Client: My target is an acyl carrier protein from Roseobacteraceae: MMEKRVKEWMISYIASVLDCEAETIEADATFDILGLDSVEAVIMAGLMEEEFRVAIDPLELYENPSIAAFAAHFVKQHAQTGSEAGTPA

My starting nanobody, numbered sequentially along the chain, is: QVQLQESGGGLVQPGGSLRLSCAASGSDSSIALMGWYRQAPGKQRELVAAIFSSGRTVYADSVKGRFTISRDNAKNTVYLQMNSLKPEDTAVYYCTAVLRGPPIAYWGQGTQVTVSS

Predicted structure:
């Protein structure tokens, strides 16, 4: 499922850049509570643009400021423009 | 499998300049992002600057206008030109690279930058 893939990607990135365990990352916490400042969130969105081949407006992060909220938004906003076939694997 | 080798740190007076370099080696994997973080004693590590493979750059507010990040694709090397250095810039500076796919960050060992009169 695309939403789960996006959440897992974000958790992996945030855990790696913050040097903490993935299981300590609360998907419902806001990015600032997780320790990701606004500039770091913009970097994450830029990496997601390249990974998922979509355009992300920084306002999307502001309006959906947690992993769970952003992943849900991402699927609604972007997954339909990518491909119906999705990722077969 | 990516190895990062930093250089260019040192001691400089306030208002001075330094240029950091970081070469990536050990893989032909596509590097989506290269960048610099820093950590001062008693502080959390913070972003300084990053550059995407596209050439797009991002800077922390505290360094905008003073620091410039650039990338030499032929050498797989990222640079940080640091001008108008302040004592507040004193930190260990870490190079990072993020690969495409699983977004795992690789880190250099760090290079000390000290700005003191």
């Amino acid at each position: 499922m695309m939403e789960k893939r996006v959440k897992e990607w974000m958790i992996s990135y945030i855990a790696s850049v913050l040097d903490c365990e993935a299981e300590t990352i609360e998907a419902d916490a806001t990015f600032d509570i997780l320790g990701l400042d606004s500039v770091e969130a913009v970097i994450m969105a830029g990496l997601m643009e390249e990974e998922f081949r979509v355009a992300i407006d920084p306002l999307e992060l502001y309006e959906n400021p947690s992993i769970a909220a952003f992943a849900a938004h991402f699927v609604k906003q972007h997954a339909q423009t990518g491909s119906e076939a999705g990722t077969p694997a | 499998q990516v190895q990062l080798q930093e250089s260019g740190g040192g001691l400089v007076q306030p208002g001075g300049s330094l240029r950091l370099s970081c070469a990536a080696s050990g893989s032909d994997s596509s590097i989506a992002l290269m960048g610099w973080y820093r950590q001062a004693p008693g502080k959390q590590r913070e972003l300084v600057a990053a550059i995407f493979s596209s050439g797009r750059t991002v800077y922390a507010d505290s360094v905008k206008g003073r620091f410039t990040i650039s990338r030499d694709n032929a050498k797989n090397t990222v640079y940080l030109q640091m001008n108008s250095l302040k004592p507040e810039d004193t930190a260990v500076y870490y190079c990072t690279a993020v690969l495409r796919g699983p977004p795992i960050a690789y880190w250099g060992q760090g290079t000390q930058v000290t700005v003191s009169s």

Where does it sit?

Consultant: On a mostly helical surface. The binder's CDR1, CDR2 and framework cover the target's Val39, Ile43, Gly46 and Leu47, while CDR3 lies along the target's Trp9, Ser12, Tyr13 and Ser16. Target glutamates supply polar contacts. All structures and binding effects here are computed, not measured. Each variant is compared with its parent, the best design so far.

Client: Would swapping the parent for the Ile104→Phe variant improve our hit?

Consultant: No, the predicted change is lateral. This CDR3 isoleucine only grazes target Ser16, whereas phenylalanine meets Trp9, Ser12, Tyr13 and Ser16. Binder Pro103 loses contact with Trp9 and Ser12, however, so the neighbours may simply trade roles. The parent stays.

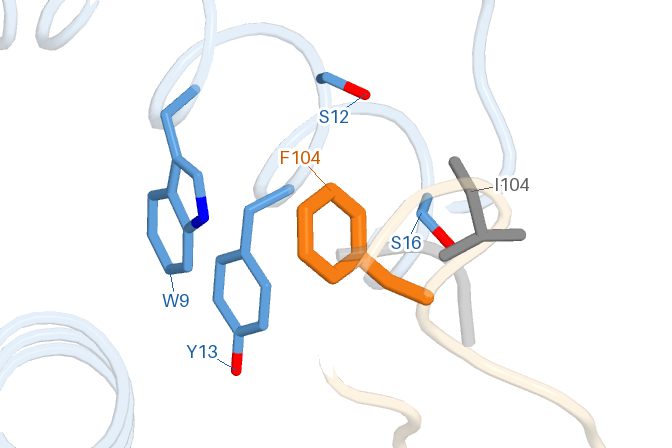
Ile104→Phe beside target Trp9, Ser12, Tyr13 and Ser16, with the old side chain gray, the new orange and the target blue. Throughout, dashed lines are the polar contacts of just the one model drawn; only those that persist from model to model count as bonds in the text.

Client: Any binding penalty from Pro103→Val?

Consultant: Yes, a penalty is predicted. Proline rests against target Trp9, Ser12 and Tyr13. Valine keeps both aromatic contacts and makes a backbone hydrogen bond to Ser12, so the loss may lie in proline's restraint of CDR3.

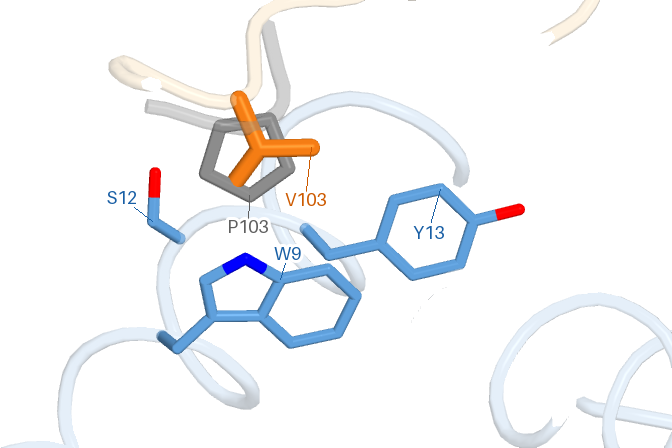
Pro103→Val with target Trp9, Ser12 and Tyr13.

Client: Does Phe52→Thr + Tyr59→Arg + Gly101→Ala + Pro103→Asn favour or disfavour binding?

Consultant: It strongly disfavours predicted binding, and no reliable placement emerges. In the parent, Phe52 covers target Ile43, Gly46 and Leu47, Tyr59 skims Val39, and Gly101's backbone bonds to Glu51. Making both Phe52 and Pro103 polar plausibly weakens two nonpolar patches, but no single substitution can be blamed.

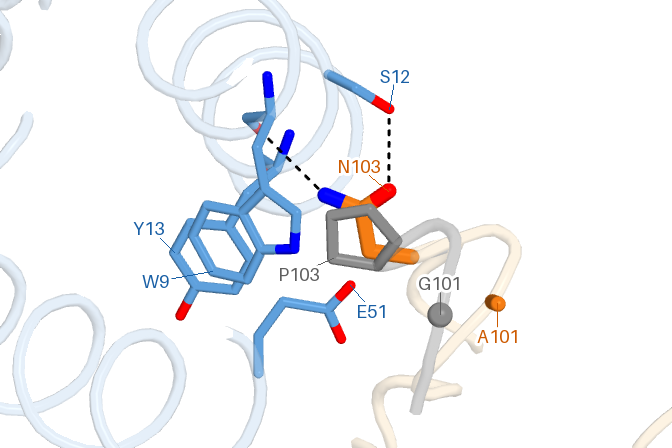
Pro103→Asn and Gly101→Ala with target Trp9, Ser12, Tyr13 and Glu51.

Client: Would the Leu33→Thr variant be an improvement?

Consultant: No, it is a predicted setback. This CDR1 leucine spans target Ile43 and Leu47. Shorter, more polar threonine reaches only Leu47, probably leaving the hydrophobic patch less well covered.

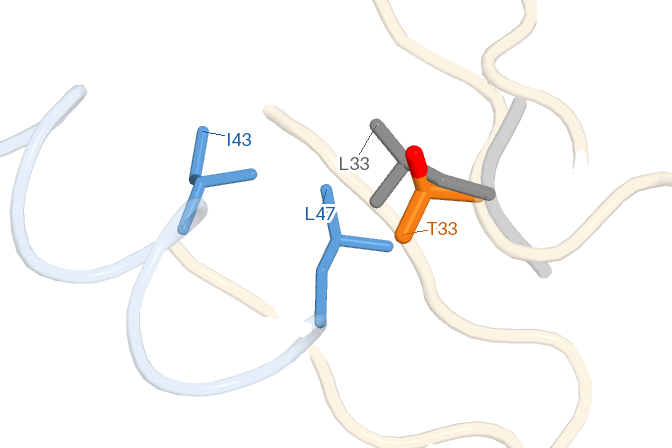
Leu33→Thr with target Ile43 and Leu47.

Client: Is there a penalty for Ser53→Gly?

Consultant: None is predicted, and no bonus either. The CDR2 serine just brushes target Glu50 and glycine makes no lasting contact, so that side chain seems to contribute little. The parent is unchanged.

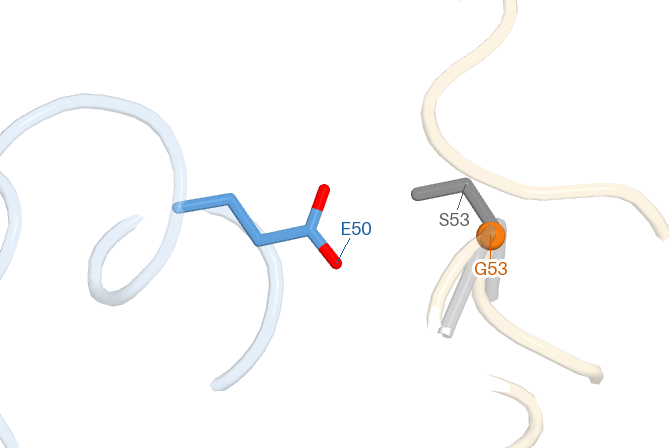
Ser53→Gly with target Glu50.

Client: Comment on how Ser29→Leu + Ser30→Pro + Leu99→Pro + Ala105→Leu affects binding.

Consultant: It favours predicted binding and becomes the parent. In CDR3, Leu105 keeps alanine's backbone hydrogen bond and contact with target Ser16, and also reaches nonpolar Val17. Binder Val98 gains target Leu47, while Pro103 slips off Ser12. Positions 29, 30 and 99 make no stable target contact before or after. The prolines might stiffen their loops, but this variant alone cannot apportion credit.

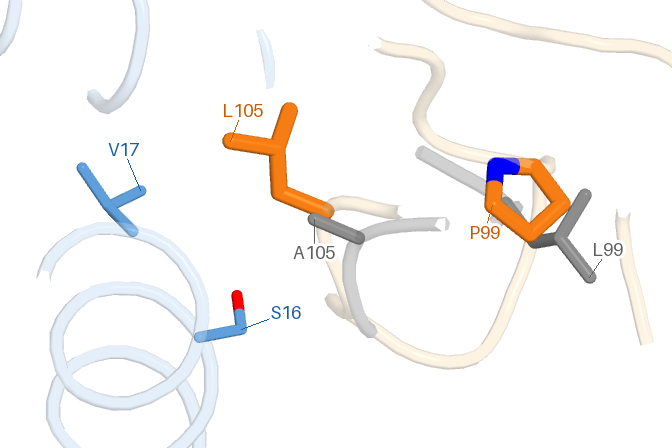
Ala105→Leu and Leu99→Pro with target Ser16 and Val17.

Client: Would going back with Leu105→Ala alone improve our hit?

Consultant: No, the models show a setback. Alanine retains the Ser16 interactions but loses target Val17. This isolates leucine's contribution, which probably comes from burying that valine.

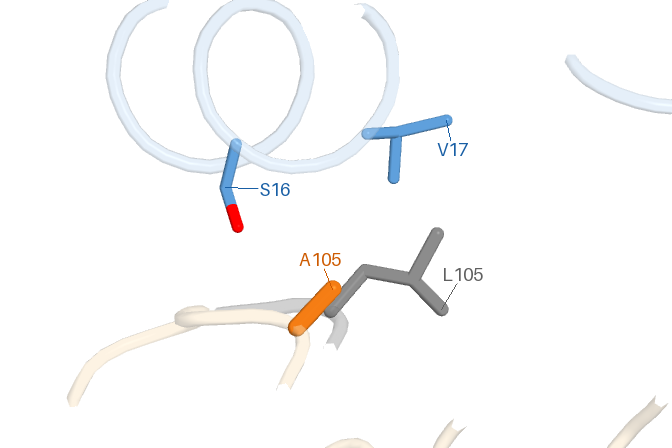
Leu105→Ala with target Ser16 and Val17.

Client: Any binding cost from Tyr59→Lys + Val98→Tyr + Pro103→Ile + Ile104→Phe?

Consultant: Yes, a cost is predicted. Tyr98 adds target Tyr13 to valine's Leu47 contact, but Ile103, despite reaching Ser12, lacks the backbone-to-backbone hydrogen bond that proline makes with Tyr13 in this parent. Phe104 loosens contact with Ser16, and position 59 remains marginal. Losing proline is a plausible cause, though it isn't isolated here.

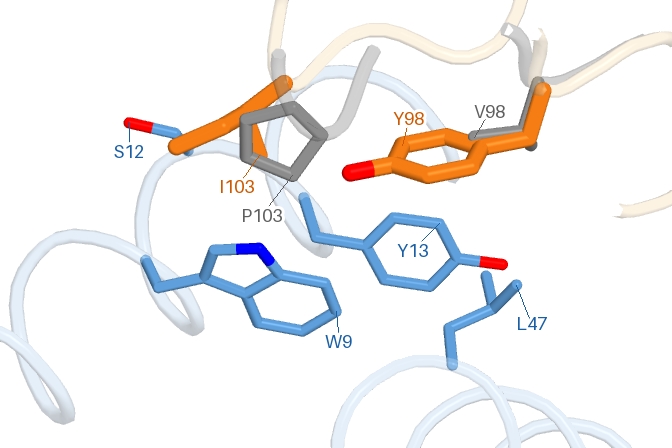
Pro103→Ile and Val98→Tyr with target Trp9, Ser12, Tyr13 and Leu47.

Client: Does Leu29→Phe + Ala32→Ser + Pro99→Val + Leu105→Ala help or hinder binding?

Consultant: It hinders predicted binding. Ser32 turns a faint CDR1 contact into a hydrogen bond with target Glu50, but binder Leu33 loses target Leu47. Positions 29 and 99 still make no lasting contact. Ala105 touches Val17 here, yet is less snug against Ser16; since it is costly alone, it may contribute.

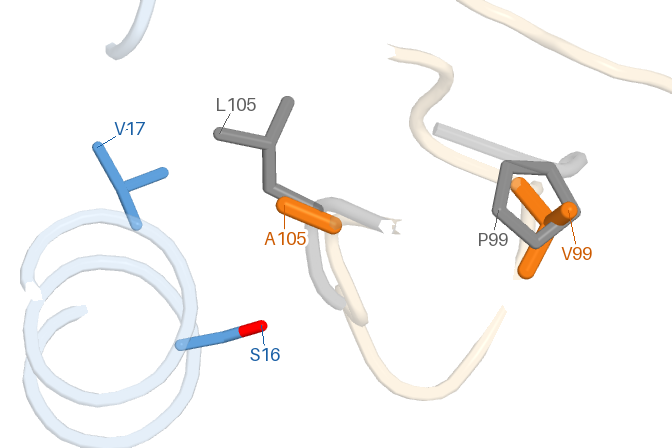
Leu105→Ala and Pro99→Val with target Ser16 and Val17.

Client: Would Phe52→Ile + Val58→Met + Tyr59→Met + Ile104→Ser improve on the parent?

Consultant: No, it is a large predicted setback. Ile52 keeps target Gly46 and gains Glu50, but gives up Ile43 and Leu47. Met58 holds Ile43 as valine does, while positions 59 and 104 lose contact or loosen. Binder Ser53 and Ser54 form hydrogen bonds to Glu50, which apparently cannot offset the lost nonpolar cover.

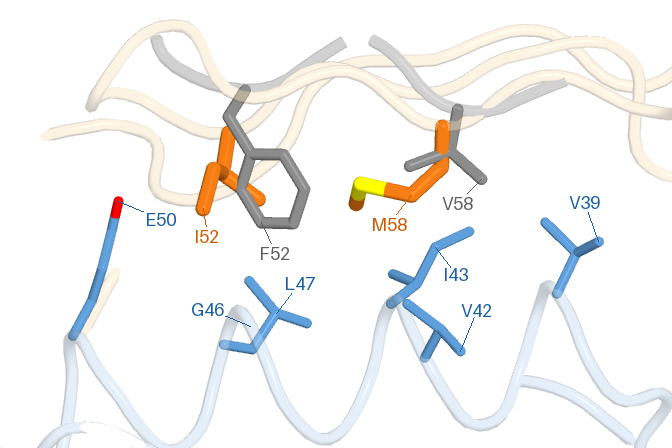
Phe52→Ile and Val58→Met with target Val39, Val42, Ile43, Gly46, Leu47 and Glu50.

Client: Any penalty from Ala50→Tyr?

Consultant: Yes, a large one is predicted. Both side chains at this CDR2 position touch target Ile43. Binder Arg100 and Gly101 gain polar bonds to Glu51, while framework Tyr37 sits less closely against Glu40. Those shifts hardly explain so large a loss; the ring may be too bulky for this spot.

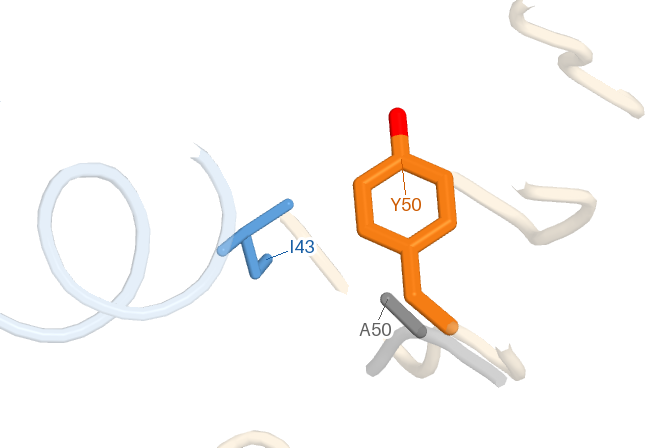
Ala50→Tyr with target Ile43.

Client: Does Pro102→Ile favour or disfavour binding?

Consultant: It favours predicted binding, so this variant becomes the parent. Neither side chain holds a contact with the target. Neighbouring Pro103 gains close contact and a backbone hydrogen bond with target Ser12, while easing off Tyr13. The benefit looks indirect, perhaps from letting CDR3 settle differently.

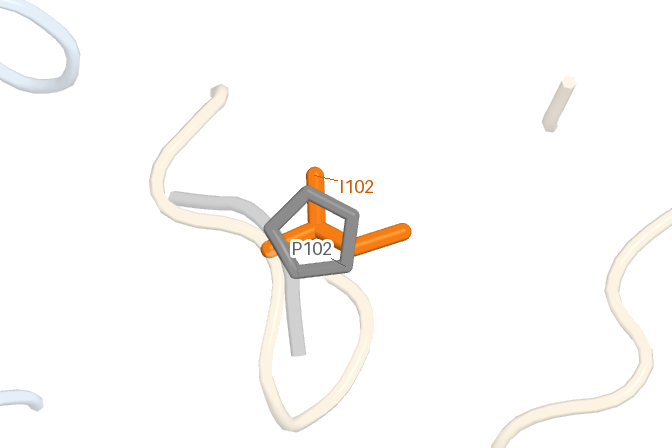
Pro102→Ile, with no target residue near enough to be drawn.

Client: Would switching to Leu33→Phe improve our hit?

Consultant: No, a setback is expected. Phenylalanine meets the same target Ile43 and Leu47 as leucine, so the contacts don't explain it. With threonine also worse, this position may need leucine's particular size and shape.

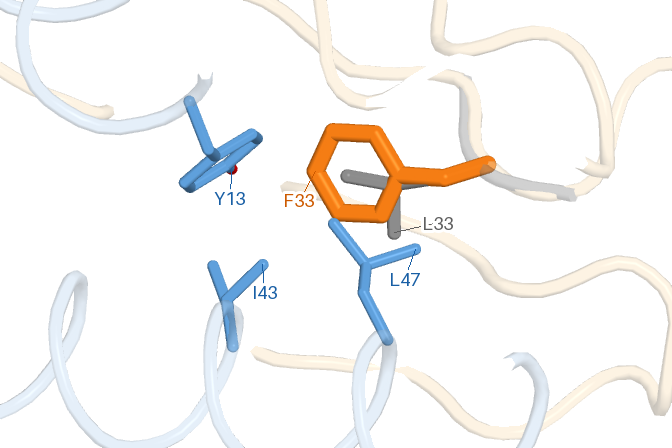
Leu33→Phe with target Tyr13, Ile43 and Leu47.

Client: Does Ile104→His carry a binding penalty?

Consultant: Neither penalty nor bonus is predicted, and the parent stays. Isoleucine lightly brushes target Ser12, Tyr13 and Ser16, while histidine settles against Ser16. As with phenylalanine, the position appears tolerant.

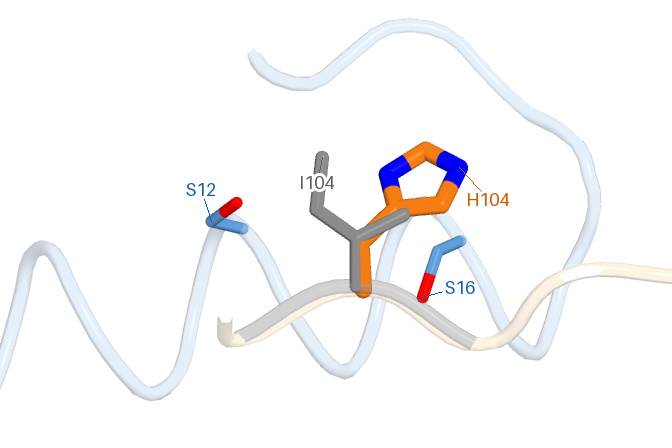
Ile104→His with target Ser12 and Ser16.

Client: Comment on whether Pro103→Met favours binding.

Consultant: It disfavours predicted binding. Methionine keeps target Trp9 and the Tyr13 backbone bond and reaches Leu47, but loses both interactions with Ser12. Valine bonds to Ser12 and still fares worse, so proline's rigid ring is the likelier common factor.

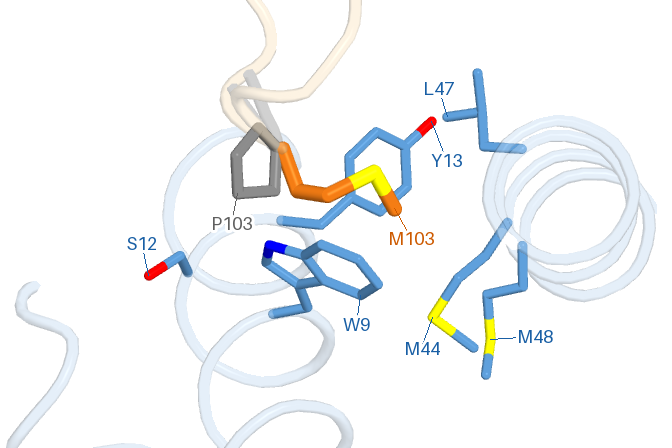
Pro103→Met with target Trp9, Ser12, Tyr13, Met44, Leu47 and Met48.

Client: Would Phe52→Leu + Val98→Tyr + Pro103→Met + Ile104→His be a step up?

Consultant: No, it is a large predicted setback. Leu52 loses target Ile43, Met103 loses the Tyr13 backbone bond, and His104 only skims Ser16. Tyr98 adds Trp9 and Tyr13, and binder Arg100 gains a salt bridge to Glu50, without rescuing the variant. Met103 is costly alone, and losing Phe52 may compound that.

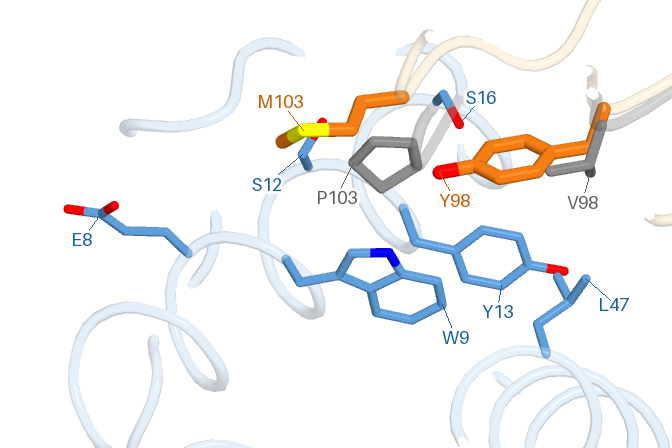
Pro103→Met and Val98→Tyr with target Glu8, Trp9, Ser12, Tyr13, Ser16 and Leu47.

Client: Which design is best overall?

Consultant: The one carrying Ser29→Leu + Ser30→Pro + Leu99→Pro + Pro102→Ile + Ala105→Leu. It is predicted to bind far better than the start, with a confidently modelled interface: QVQLQESGGGLVQPGGSLRLSCAASGSDLPIALMGWYRQAPGKQRELVAAIFSSGRTVYADSVKGRFTISRDNAKNTVYLQMNSLKPEDTAVYYCTAVPRGIPILYWGQGTQVTVSS

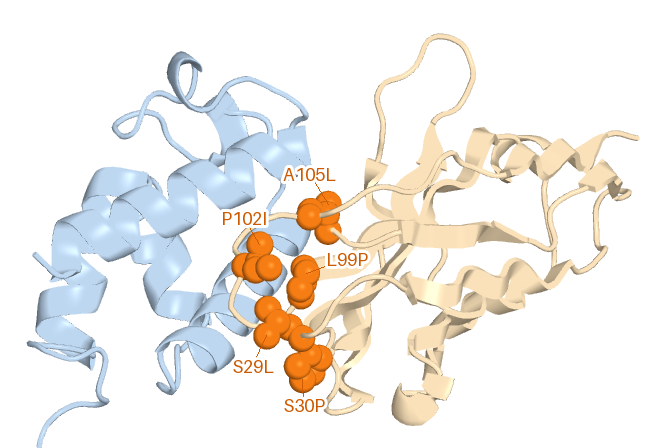
The final complex, with the target pale blue, the binder pale orange and side chains that differ from the start as orange spheres.

Client: So what does this target want from a binder?

Consultant: The predictions favour closely fitted nonpolar cover of target Ile43 and Leu47, supplied by binder Leu33, Phe52, Val58, Val98 and the framework's own Leu47. Every variant replacing Phe52 fares far worse, though always alongside other substitutions.

In CDR3, they favour Pro103 against target Trp9 and Ser12, Ile102 rather than proline beside it, and Leu105 joining framework Trp107 over target Val17. Around these patches, binder Tyr37 hydrogen-bonds to Glu40, and Arg45 and Arg56 pair with Asp19 and Glu49, although no variant tests them.

Binder positions 53 and 104 tolerate the single substitutions tried. The predictions argue against a bulky ring at 50, threonine or phenylalanine at 33, alanine at 105, replacing Pro103, and trading nonpolar fit for extra polar bonds to target Glu50 or Glu51.